# Nanobody replacements against a Rickettsiales head-tail adaptor protein

The target was a head-tail adaptor protein from Rickettsiales, or possibly one domain of it.

Target sequence: MIKNFSEMNQRVNLFTHDKIYDQYGGYIIDWKEYIKIWAKKELLEEDIKSKKSDIKKQALYKFTIRHVQNISLPLKLQCNLDNYFVNQIKQDKQNKKYMVLFGKLYGE

Starting nanobody (VHH) sequence: QVQLQESGGGLVQAGGSLRLSCAASGSISSNDFMGWYRQAPGKQREFVAISVREVTEYAGSVKGRFTISRDNAKNTVYLQMNSLEPEDTAVYYCNVFQGLNNYWGQGTQVTVSA

The predicted pose of the binder on its target:
Amino acid sequence: MIKNFSEMNQRVNLFTHDKIYDQYGGYIIDWKEYIKIWAKKELLEEDIKSKKSDIKKQALYKFTIRHVQNISLPLKLQCNLDNYFVNQIKQDKQNKKYMVLFGKLYGE
Amino acid sequence: QVQLQESGGGLVQAGGSLRLSCAASGSISSNDFMGWYRQAPGKQREFVAISVREVTEYAGSVKGRFTISRDNAKNTVYLQMNSLEPEDTAVYYCNVFQGLNNYWGQGTQVTVSA
């Protein structure tokens, strides 16, 4: 049985929020493609704190990637044509080669 | 903990406009996602719009008609709804996505008559 194998088998595209300039010095703030990278994708169980009836679950996801410089929240992550809002980045103090992104799937 | 209070719903004729407001209590940063979802009778709750750090995203069915905006000093998010159609009739819910937590308001009814 293979015990050690790579779990980073998902190709993801990370987008940062950034200024997109036009030719006259004006700009908009939008998602800008930053890097394509391999990730481990894990579904977390939903933790909903609604006091009202909620018939649509909100799935939360954990993406583990190699450390990427110069990113800050908020991020957009695309994986297999699905888009994720990323609102948390964690760095493991013992394994600084990796970082973890937490996000939720867009509701489309 | 974040608590959300929606207001601005009501009855409007088709083609009309409404503006929804959602005031958040608690600690909200510009990096937290604030948005709107809606639930029509007999249907699942669906995404409408979201705002984070001046970036906005919309459901295809409302793009071009609805505008989300945000006042971070007041911890308030708005939804300007123009060119309303009967199919926009729903309870509209405010949402804040912060860390691993989704916070929801109580909802405000929007009814669009033909």
């Amino acid at each position: 049985m293979i015990k050690n194998f790579s779990e980073m088998n998902q190709r993801v595209n990370l987008f940062t929020h950034d200024k997109i300039y036009d030719q006259y010095g004006g700009y908009i703030i939008d998602w800008k493609e930053y890097i394509k990278i391999w990730a481990k994708k894990e579904l977390l169980e939903e933790d909903i704190k609604s006091k009202k009836s909620d018939i649509k679950k909100q799935a939360l996801y954990k993406f583990t990637i190699r450390h990427v410089q110069n990113i800050s929240l908020p991020l957009k992550l695309q994986c297999n044509l699905d888009n994720y809002f990323v609102n948390q980045i964690k760095q493991d103090k013992q394994n600084k080669k990796y970082m973890v992104l937490f996000g939720k799937l867009y509701g489309e | 903990q974040v608590q959300l209070q929606e207001s601005g719903g009501g009855l409007v004729q088709a083609g009309g406009s409404l503006r929804l407001s959602c005031a958040a209590s608690g600690s909200i940063s510009s990096n937290d996602f604030m948005g709107w979802y809606r639930q029509a009778p007999g249907k699942q709750r669906e995404f409408v719009a979201i705002s984070v750090r001046e970036v906005t995203e919309y459901a295809g069915s409302v793009k071009g008609r609805f505008t989300i905006s945000r006042d971070n000093a007041k911890n308030t998010v708005y939804l300007q709804m123009n060119s309303l159609e009967p199919e926009d009739t729903a309870v509209y819910y405010c949402n804040v996505f912060q860390g691993l937590n989704n916070y929801w308001g109580q909802g405000t009814q929007v009814t669009v008559s033909a």

The site lay mostly on strands, where the target offered nonpolar surface at Ile29, Trp31, Leu60, Phe85 and Tyr106, along with polar Asn87 and positively charged Lys104. Numbering is sequential along each chain. All structures and binding effects were computed from predicted interfaces, and none was measured.

## 1. F33D, Y58R and L100I

In the starting binder, CDR1 Phe33 rested on target Pro74, Phe85, Val86 and Asn87, and CDR3 Leu100 on target Phe102. CDR2 Tyr58 had no consistent partner. The replacements produced far weaker predicted binding and were dropped. No reliable pose emerged, possibly because aspartate brought charge to a largely nonpolar patch.

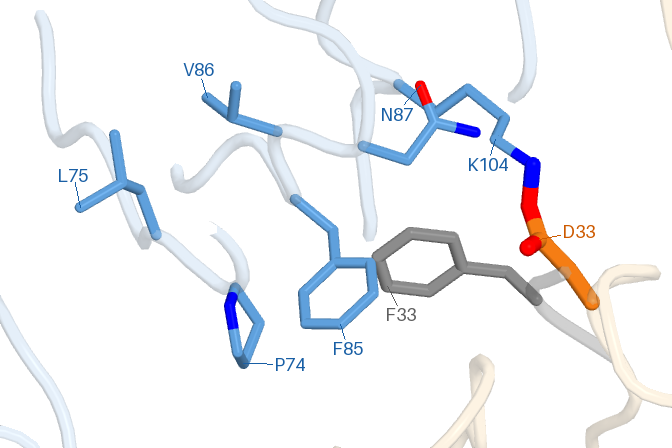
F33D is shown near target Pro74, Phe85 and Asn87, with the old side chain gray, the new one orange and target residues blue. These views use one predicted model apiece and draw its polar contacts as dashes; some don't hold up in repeat predictions, and the text doesn't count them.

## 2. T56V and Y58L

Neither Thr56 nor Tyr58, both in CDR2, consistently touched the target. This form of the binder was predicted to grip more tightly and became the best design so far. Binder Asn102 now leaned on target Lys104, but the new residues found no lasting partners, leaving the gain largely unexplained.

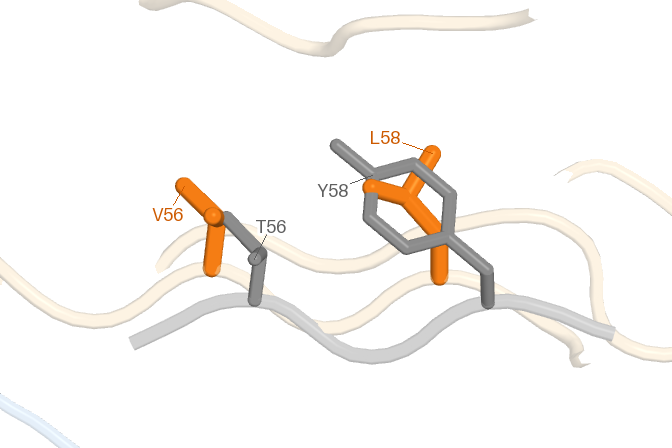
T56V and Y58L are shown with no target residue close enough to draw.

## 3. V55G

CDR2 Val55 lay against target His17, Ile29 and Trp31. Modelled binding moved sharply upward, and the replacement was kept. Glycine only grazed the target, but the pose shifted, and binder Glu54 and Val56 gained backbone-to-backbone hydrogen bonds with target Tyr27, while some packing on target Pro74 and Ile29 was lost. Removing the side chain probably let the loop approach and pair with the target strand.

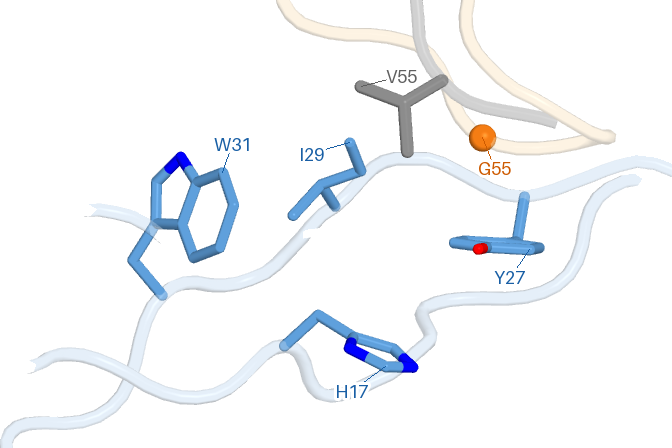
V55G is shown beside target His17, Tyr27, Ile29 and Trp31.

## 4. V52L and V56S

In CDR2, Val52 touched target Pro74, while Val56 paired with the backbone of target Tyr27 and Ile29 and rested on Ile28. The result was much weaker predicted binding, with no dependable pose. Leucine may have crowded the proline, or serine may have favored the strand shape less than valine.

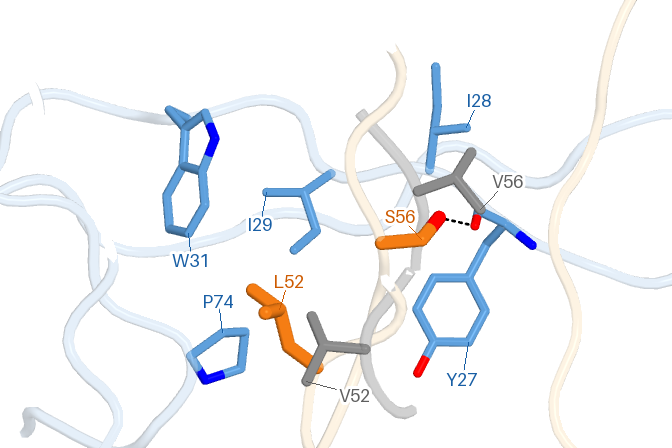
V52L and V56S are shown near target Tyr27, Ile28, Ile29 and Pro74.

## 5. V56A and N102D

Binder Val56 lay along the target strand, and CDR3 Asn102 hydrogen-bonded to target Gln58 and Lys104. This candidate gripped far less tightly in the model and was discarded. Asp102 formed a salt bridge with target Lys104. Ala56 kept the backbone bonds but lost target Ile28, and binder Glu57 lost target Tyr106. Losing a branched, strand-favoring side chain may have outweighed the new charge pair.

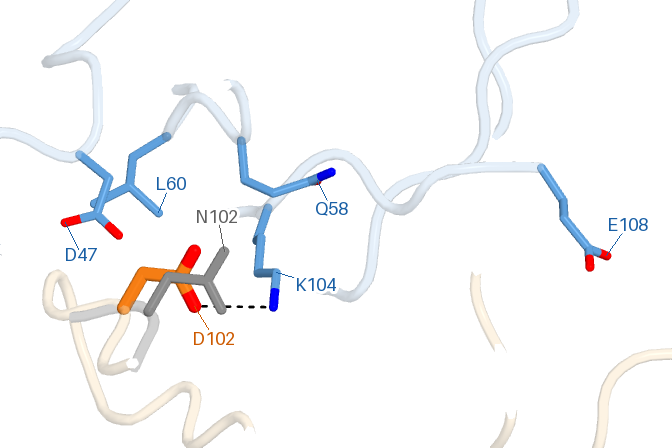
N102D is shown near target Gln58, Leu60 and Lys104.

## 6. R53N, E57F and L58Y

In CDR2, Arg53 grazed target Leu73, Glu57 hydrogen-bonded to target Trp31 and Tyr106, and Leu58 had no regular contact. Predicted binding moved little either way, so nothing was carried forward. Phe57 nestled among target Ile29, Trp31, Phe85 and Tyr106, and Asn53 made a backbone hydrogen bond to target Tyr27. The added packing may only have balanced what the old side chains supplied.

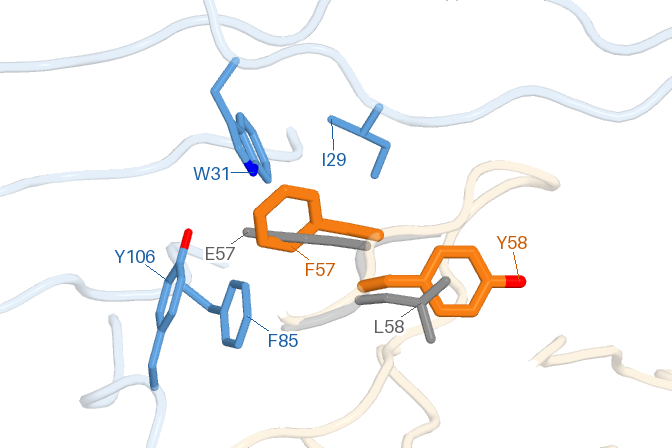
E57F and L58Y are shown with target Ile29, Trp31, Phe85 and Tyr106.

## 7. V56T, E57F and N102D

Binder Val56 paired with the target strand, Glu57 bonded to target Trp31 and Tyr106, and Asn102 to target Gln58 and Lys104. The replacements produced tighter predicted binding, and all three entered the best design so far.

Thr56 preserved the backbone pairing, Phe57 settled against target Ile29, Trp31, Phe85 and Tyr106, and Asp102 formed a salt bridge with target Lys104. Threonine branches at the beta carbon as valine does, so it plausibly maintained the strand while the ring and charge complemented their surroundings. No single replacement could be credited.

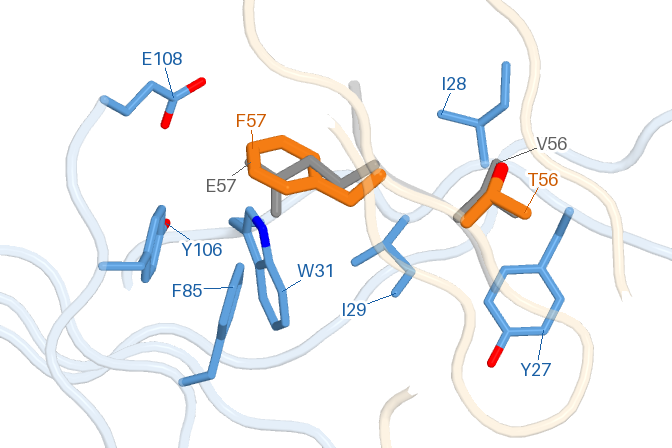
V56T and E57F are shown near target Tyr27, Ile29, Trp31, Phe85 and Tyr106.

## 8. F57L and L58F

Binder Phe57 occupied the target's aromatic patch, and Leu58 brushed target Glu108. This form was predicted to grip much less tightly. Leu57 no longer reached target Tyr106, Phe58 found no stable partner, and binder Arg53 lost a hydrogen bond to the backbone of target Leu73. Leucine probably covered the patch less well than a flat ring.

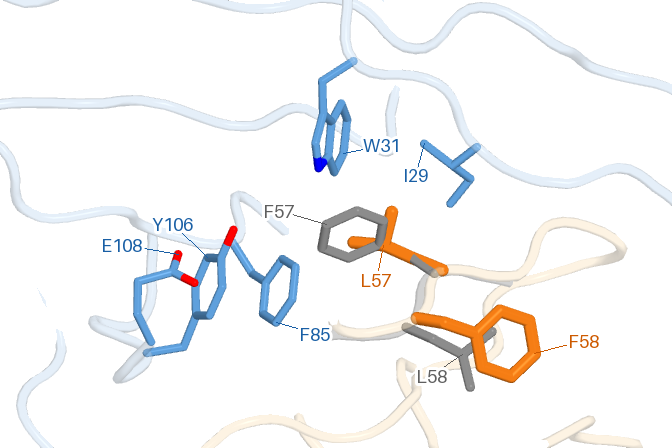
F57L and L58F are shown with target Trp31, Phe85, Tyr106 and Glu108.

## 9. F57Y, F97H and D102E

Binder Phe57 sat in the aromatic patch, and Asp102 paired with target Lys104. CDR3 Phe97 lay on target Leu60, Asn87, Gly103 and Lys104. Modelled binding fell steeply, and the pose was uncertain. More polar rings may have been costly to bury, or the longer acid may have fitted poorly.

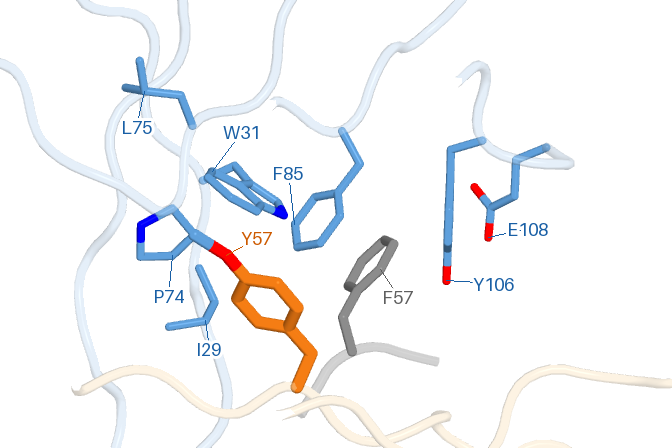
F57Y is shown near target Ile29, Trp31, Phe85 and Tyr106.

## 10. G55I, F97L and D102Q

Binder Gly55 skimmed target Tyr27 and Ile29, while Phe97 and Asp102 both met target Lys104. The replacements produced far weaker predicted binding, without a trustworthy pose. Added bulk beside the strand, a missing ring and a lost charge were all plausible causes.

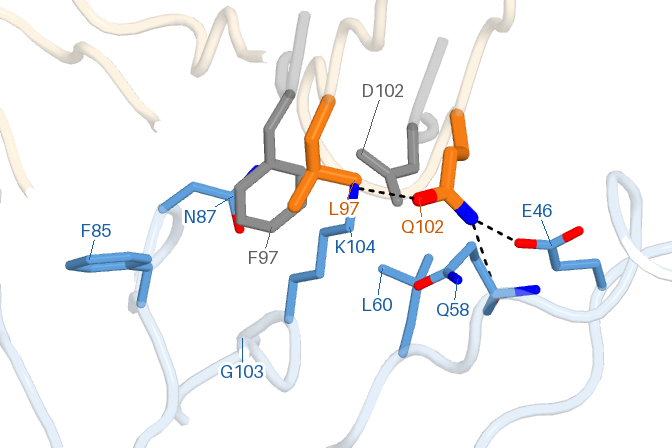
F97L and D102Q are shown near target Leu60, Asn87 and Lys104.

## 11. G55S and F57N

Binder Gly55 lay close to the target strand, and Phe57 covered the aromatic patch. This candidate gripped far less tightly in the model and could not be placed reliably. Small, polar asparagine was probably a poor substitute for the ring, and serine may have hindered the loop's approach.

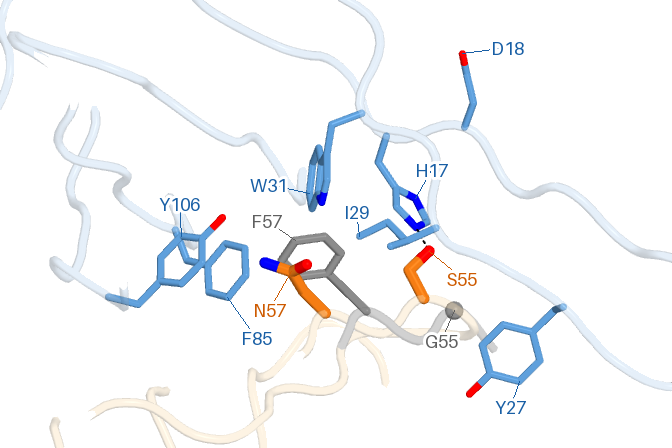
G55S and F57N are shown near target Tyr27, Ile29, Trp31 and Phe85.

## 12. F33L and T56A

Binder Phe33 spanned target Pro74, Phe85, Val86 and Asn87, and Thr56 paired with target Tyr27 and Ile29. Computed binding dropped sharply. Leu33 retained only target Phe85, while Ala56 kept its backbone bonds. Reduced packing was a likely cause, although alanine's weaker strand preference could also have contributed.

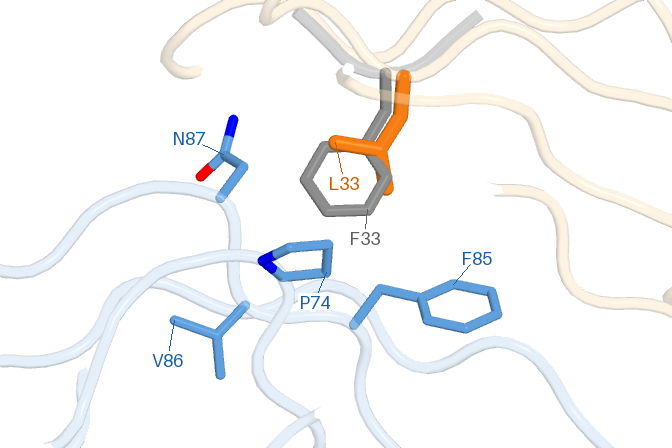
F33L is shown beside target Pro74, Phe85, Val86 and Asn87.

## 13. G55I, F57Q and L58Y

Binder Gly55 skimmed the target strand, Phe57 filled the aromatic patch, and Leu58 grazed target Glu108. The result was much weaker predicted binding. Ile55 touched target His17, Ile29, Asp30 and Trp31, Gln57 hydrogen-bonded to target Trp31 and Tyr106, and Tyr58 stayed peripheral. However, backbone bonds from binder Glu54 to target Tyr27 and binder Phe47 to target Gly107 disappeared. The new side-chain contacts apparently could not make up for lost backbone pairing and aromatic packing.

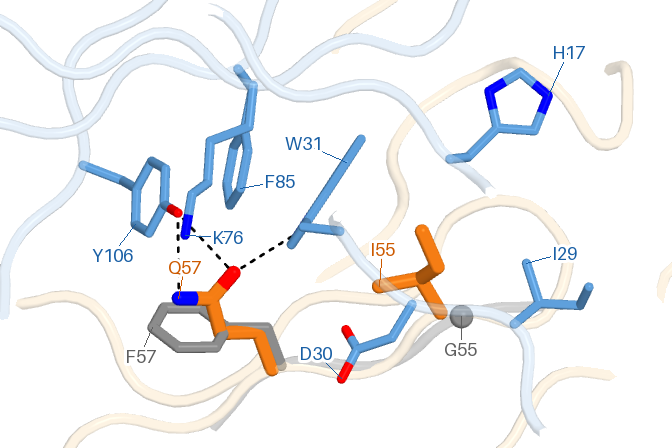
G55I and F57Q are shown near target His17, Ile29, Trp31 and Tyr106, with the old binder laid onto the new pose.

## 14. D102T

Binder Asp102 held a salt bridge with target Lys104. The D102T form was predicted to grip less tightly. Thr102 made only glancing contact with target Asp47, Leu60 and Lys104, and binder Phe57 lost target Tyr106. This isolated replacement suggested that the negative charge was useful.

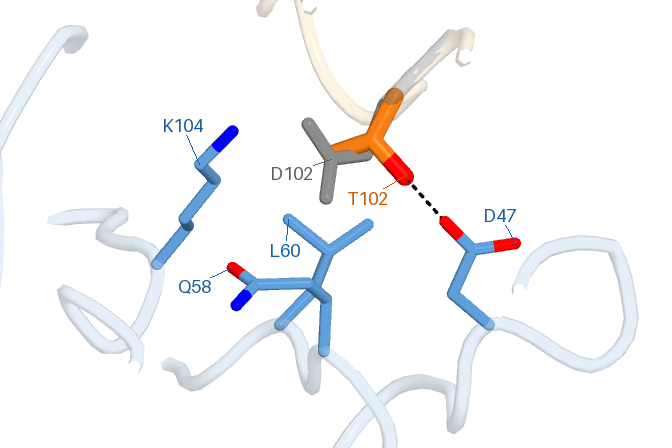
D102T is shown with target Asp47, Gln58, Leu60 and Lys104.

## 15. L58Y

Binder Leu58 only brushed target Glu108. Modelled binding stayed about level, and leucine was retained. Tyr58 had no lasting contact, suggesting a tolerant position. Elsewhere, binder Thr56 gained a hydrogen bond to the backbone of target Tyr27, while binder Phe47 lost its bond to target Gly107.

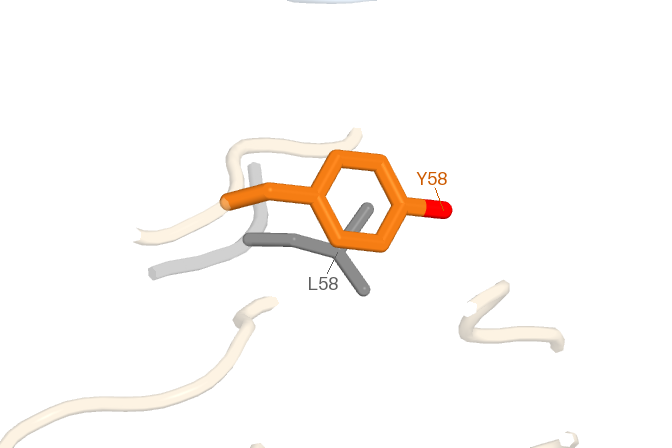
L58Y is shown with no target residue near enough to draw.

## 16. F57Q, L58Y and N101S

Binder Phe57 lay in the aromatic patch, while Leu58 and CDR3 Asn101 lightly touched target Glu108 and Leu60, respectively. The replacements produced far weaker predicted binding. Gln57 hydrogen-bonded to target Trp31 and Tyr106 and touched Phe85, but lost Ile29. Binder Tyr58 reached target Ile28, and binder Ser101 remained marginal. Because L58Y alone had changed little, losing the ring at 57 seemed the likeliest cause.

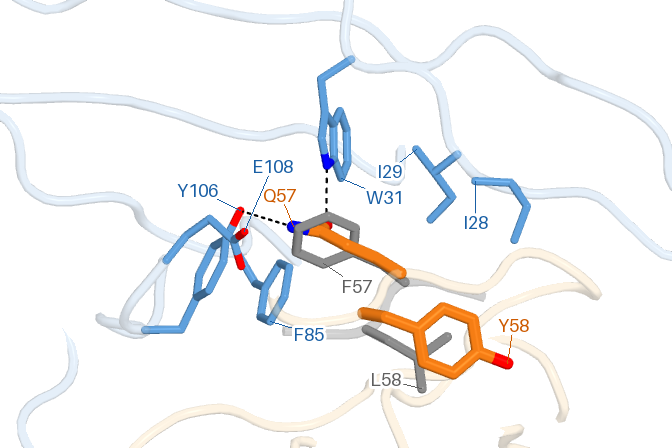
F57Q and L58Y are shown near target Ile28, Trp31, Phe85 and Tyr106.

## 17. F57Y, N95Y and F97E

Binder Phe57 occupied the aromatic patch, CDR3 Asn95 hydrogen-bonded to target Lys104, and binder Phe97 rested against that lysine and target Leu60. This form gripped much less tightly in the model, with no convincing pose. Crowding at 95, buried charge at 97 or the extra hydroxyl at 57 could have been responsible.

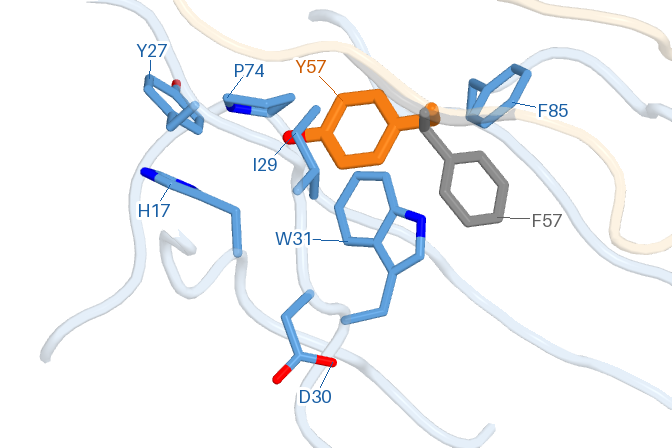
F57Y is shown near target Ile29, Trp31 and Phe85, with the candidate laid onto the earlier design's pose.

## 18. G55W, F97V and L100M

Binder Gly55 bordered the target strand, Phe97 covered target Leu60 and Asn87, and Leu100 touched target Phe102. Predicted binding moved far downward, leaving the pose unresolved. Tryptophan may have obstructed the strand pairing, and valine was probably too short to replace the ring. Methionine's effect could not be separated.

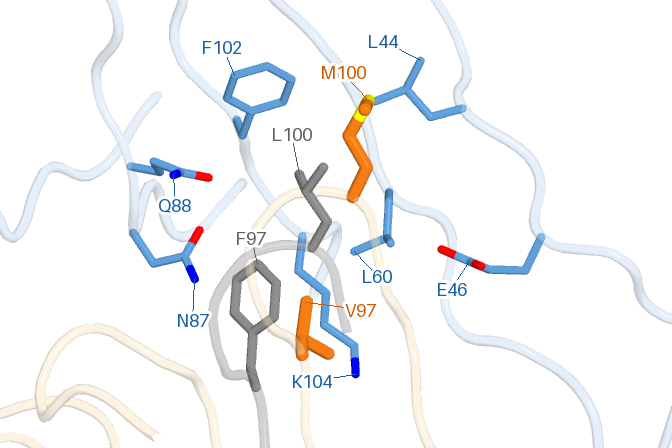
F97V and L100M are shown near target Leu60, Asn87, Phe102 and Lys104.

## 19. G55Q and F97T

Binder Gly55 grazed target Tyr27 and Ile29, and Phe97 lay across target Leu60, Asn87, Gly103 and Lys104. The pair produced much weaker predicted binding and no reliable pose. Added bulk at 55 and lost packing at 97 may both have mattered.

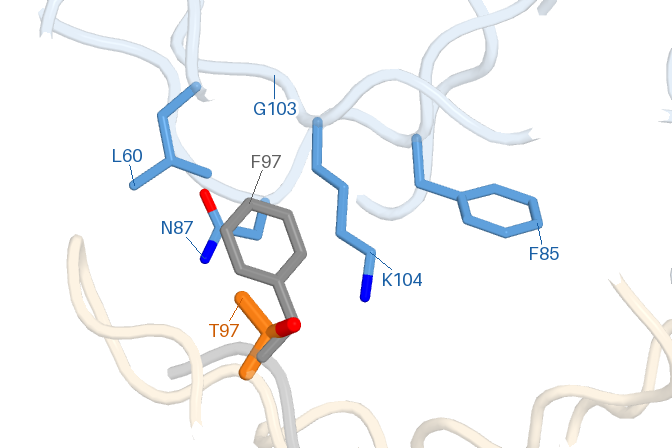
F97T is shown near target Leu60, Asn87 and Lys104, with the candidate laid onto the earlier design's pose.

## The best design and what the predictions favor

Candidate 7 was the best overall, with far stronger predicted binding than the start and a confidently modelled interface. It carried V55G, E57F, Y58L and N102D, while position 56 had returned to threonine.

Final sequence: QVQLQESGGGLVQAGGSLRLSCAASGSISSNDFMGWYRQAPGKQREFVAISVREGTFLAGSVKGRFTISRDNAKNTVYLQMNSLEPEDTAVYYCNVFQGLNDYWGQGTQVTVSA

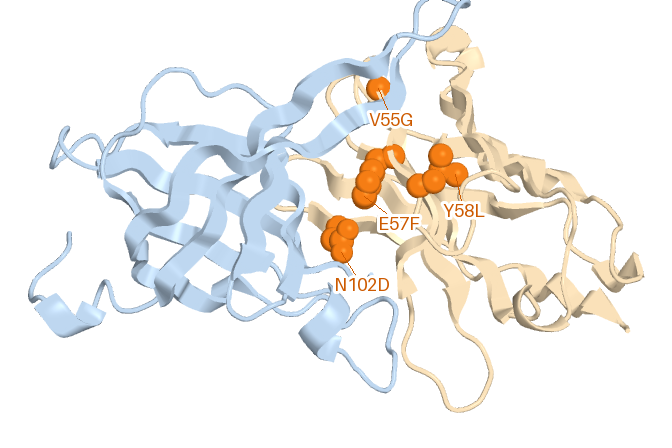
The final complex is shown with the target pale blue, the binder pale orange and side chains differing from the start as orange spheres.

The predictions favored a CDR2 that paired its backbone with target Tyr27 and Ile29, with glycine at 55 and beta-branched threonine or valine at 56. They also favored aspartate at 102 opposite target Lys104. Phenylalanines at binder positions 33, 57 and 97 supplied broad packing, the first two around target Phe85 and the third against target Leu60 and Lys104, although none was replaced alone. Position 58 accepted leucine or tyrosine.

The models argued against a side chain at 55, alanine or serine at 56, smaller or more polar substitutes for the three phenylalanines, and loss of the charge at 102.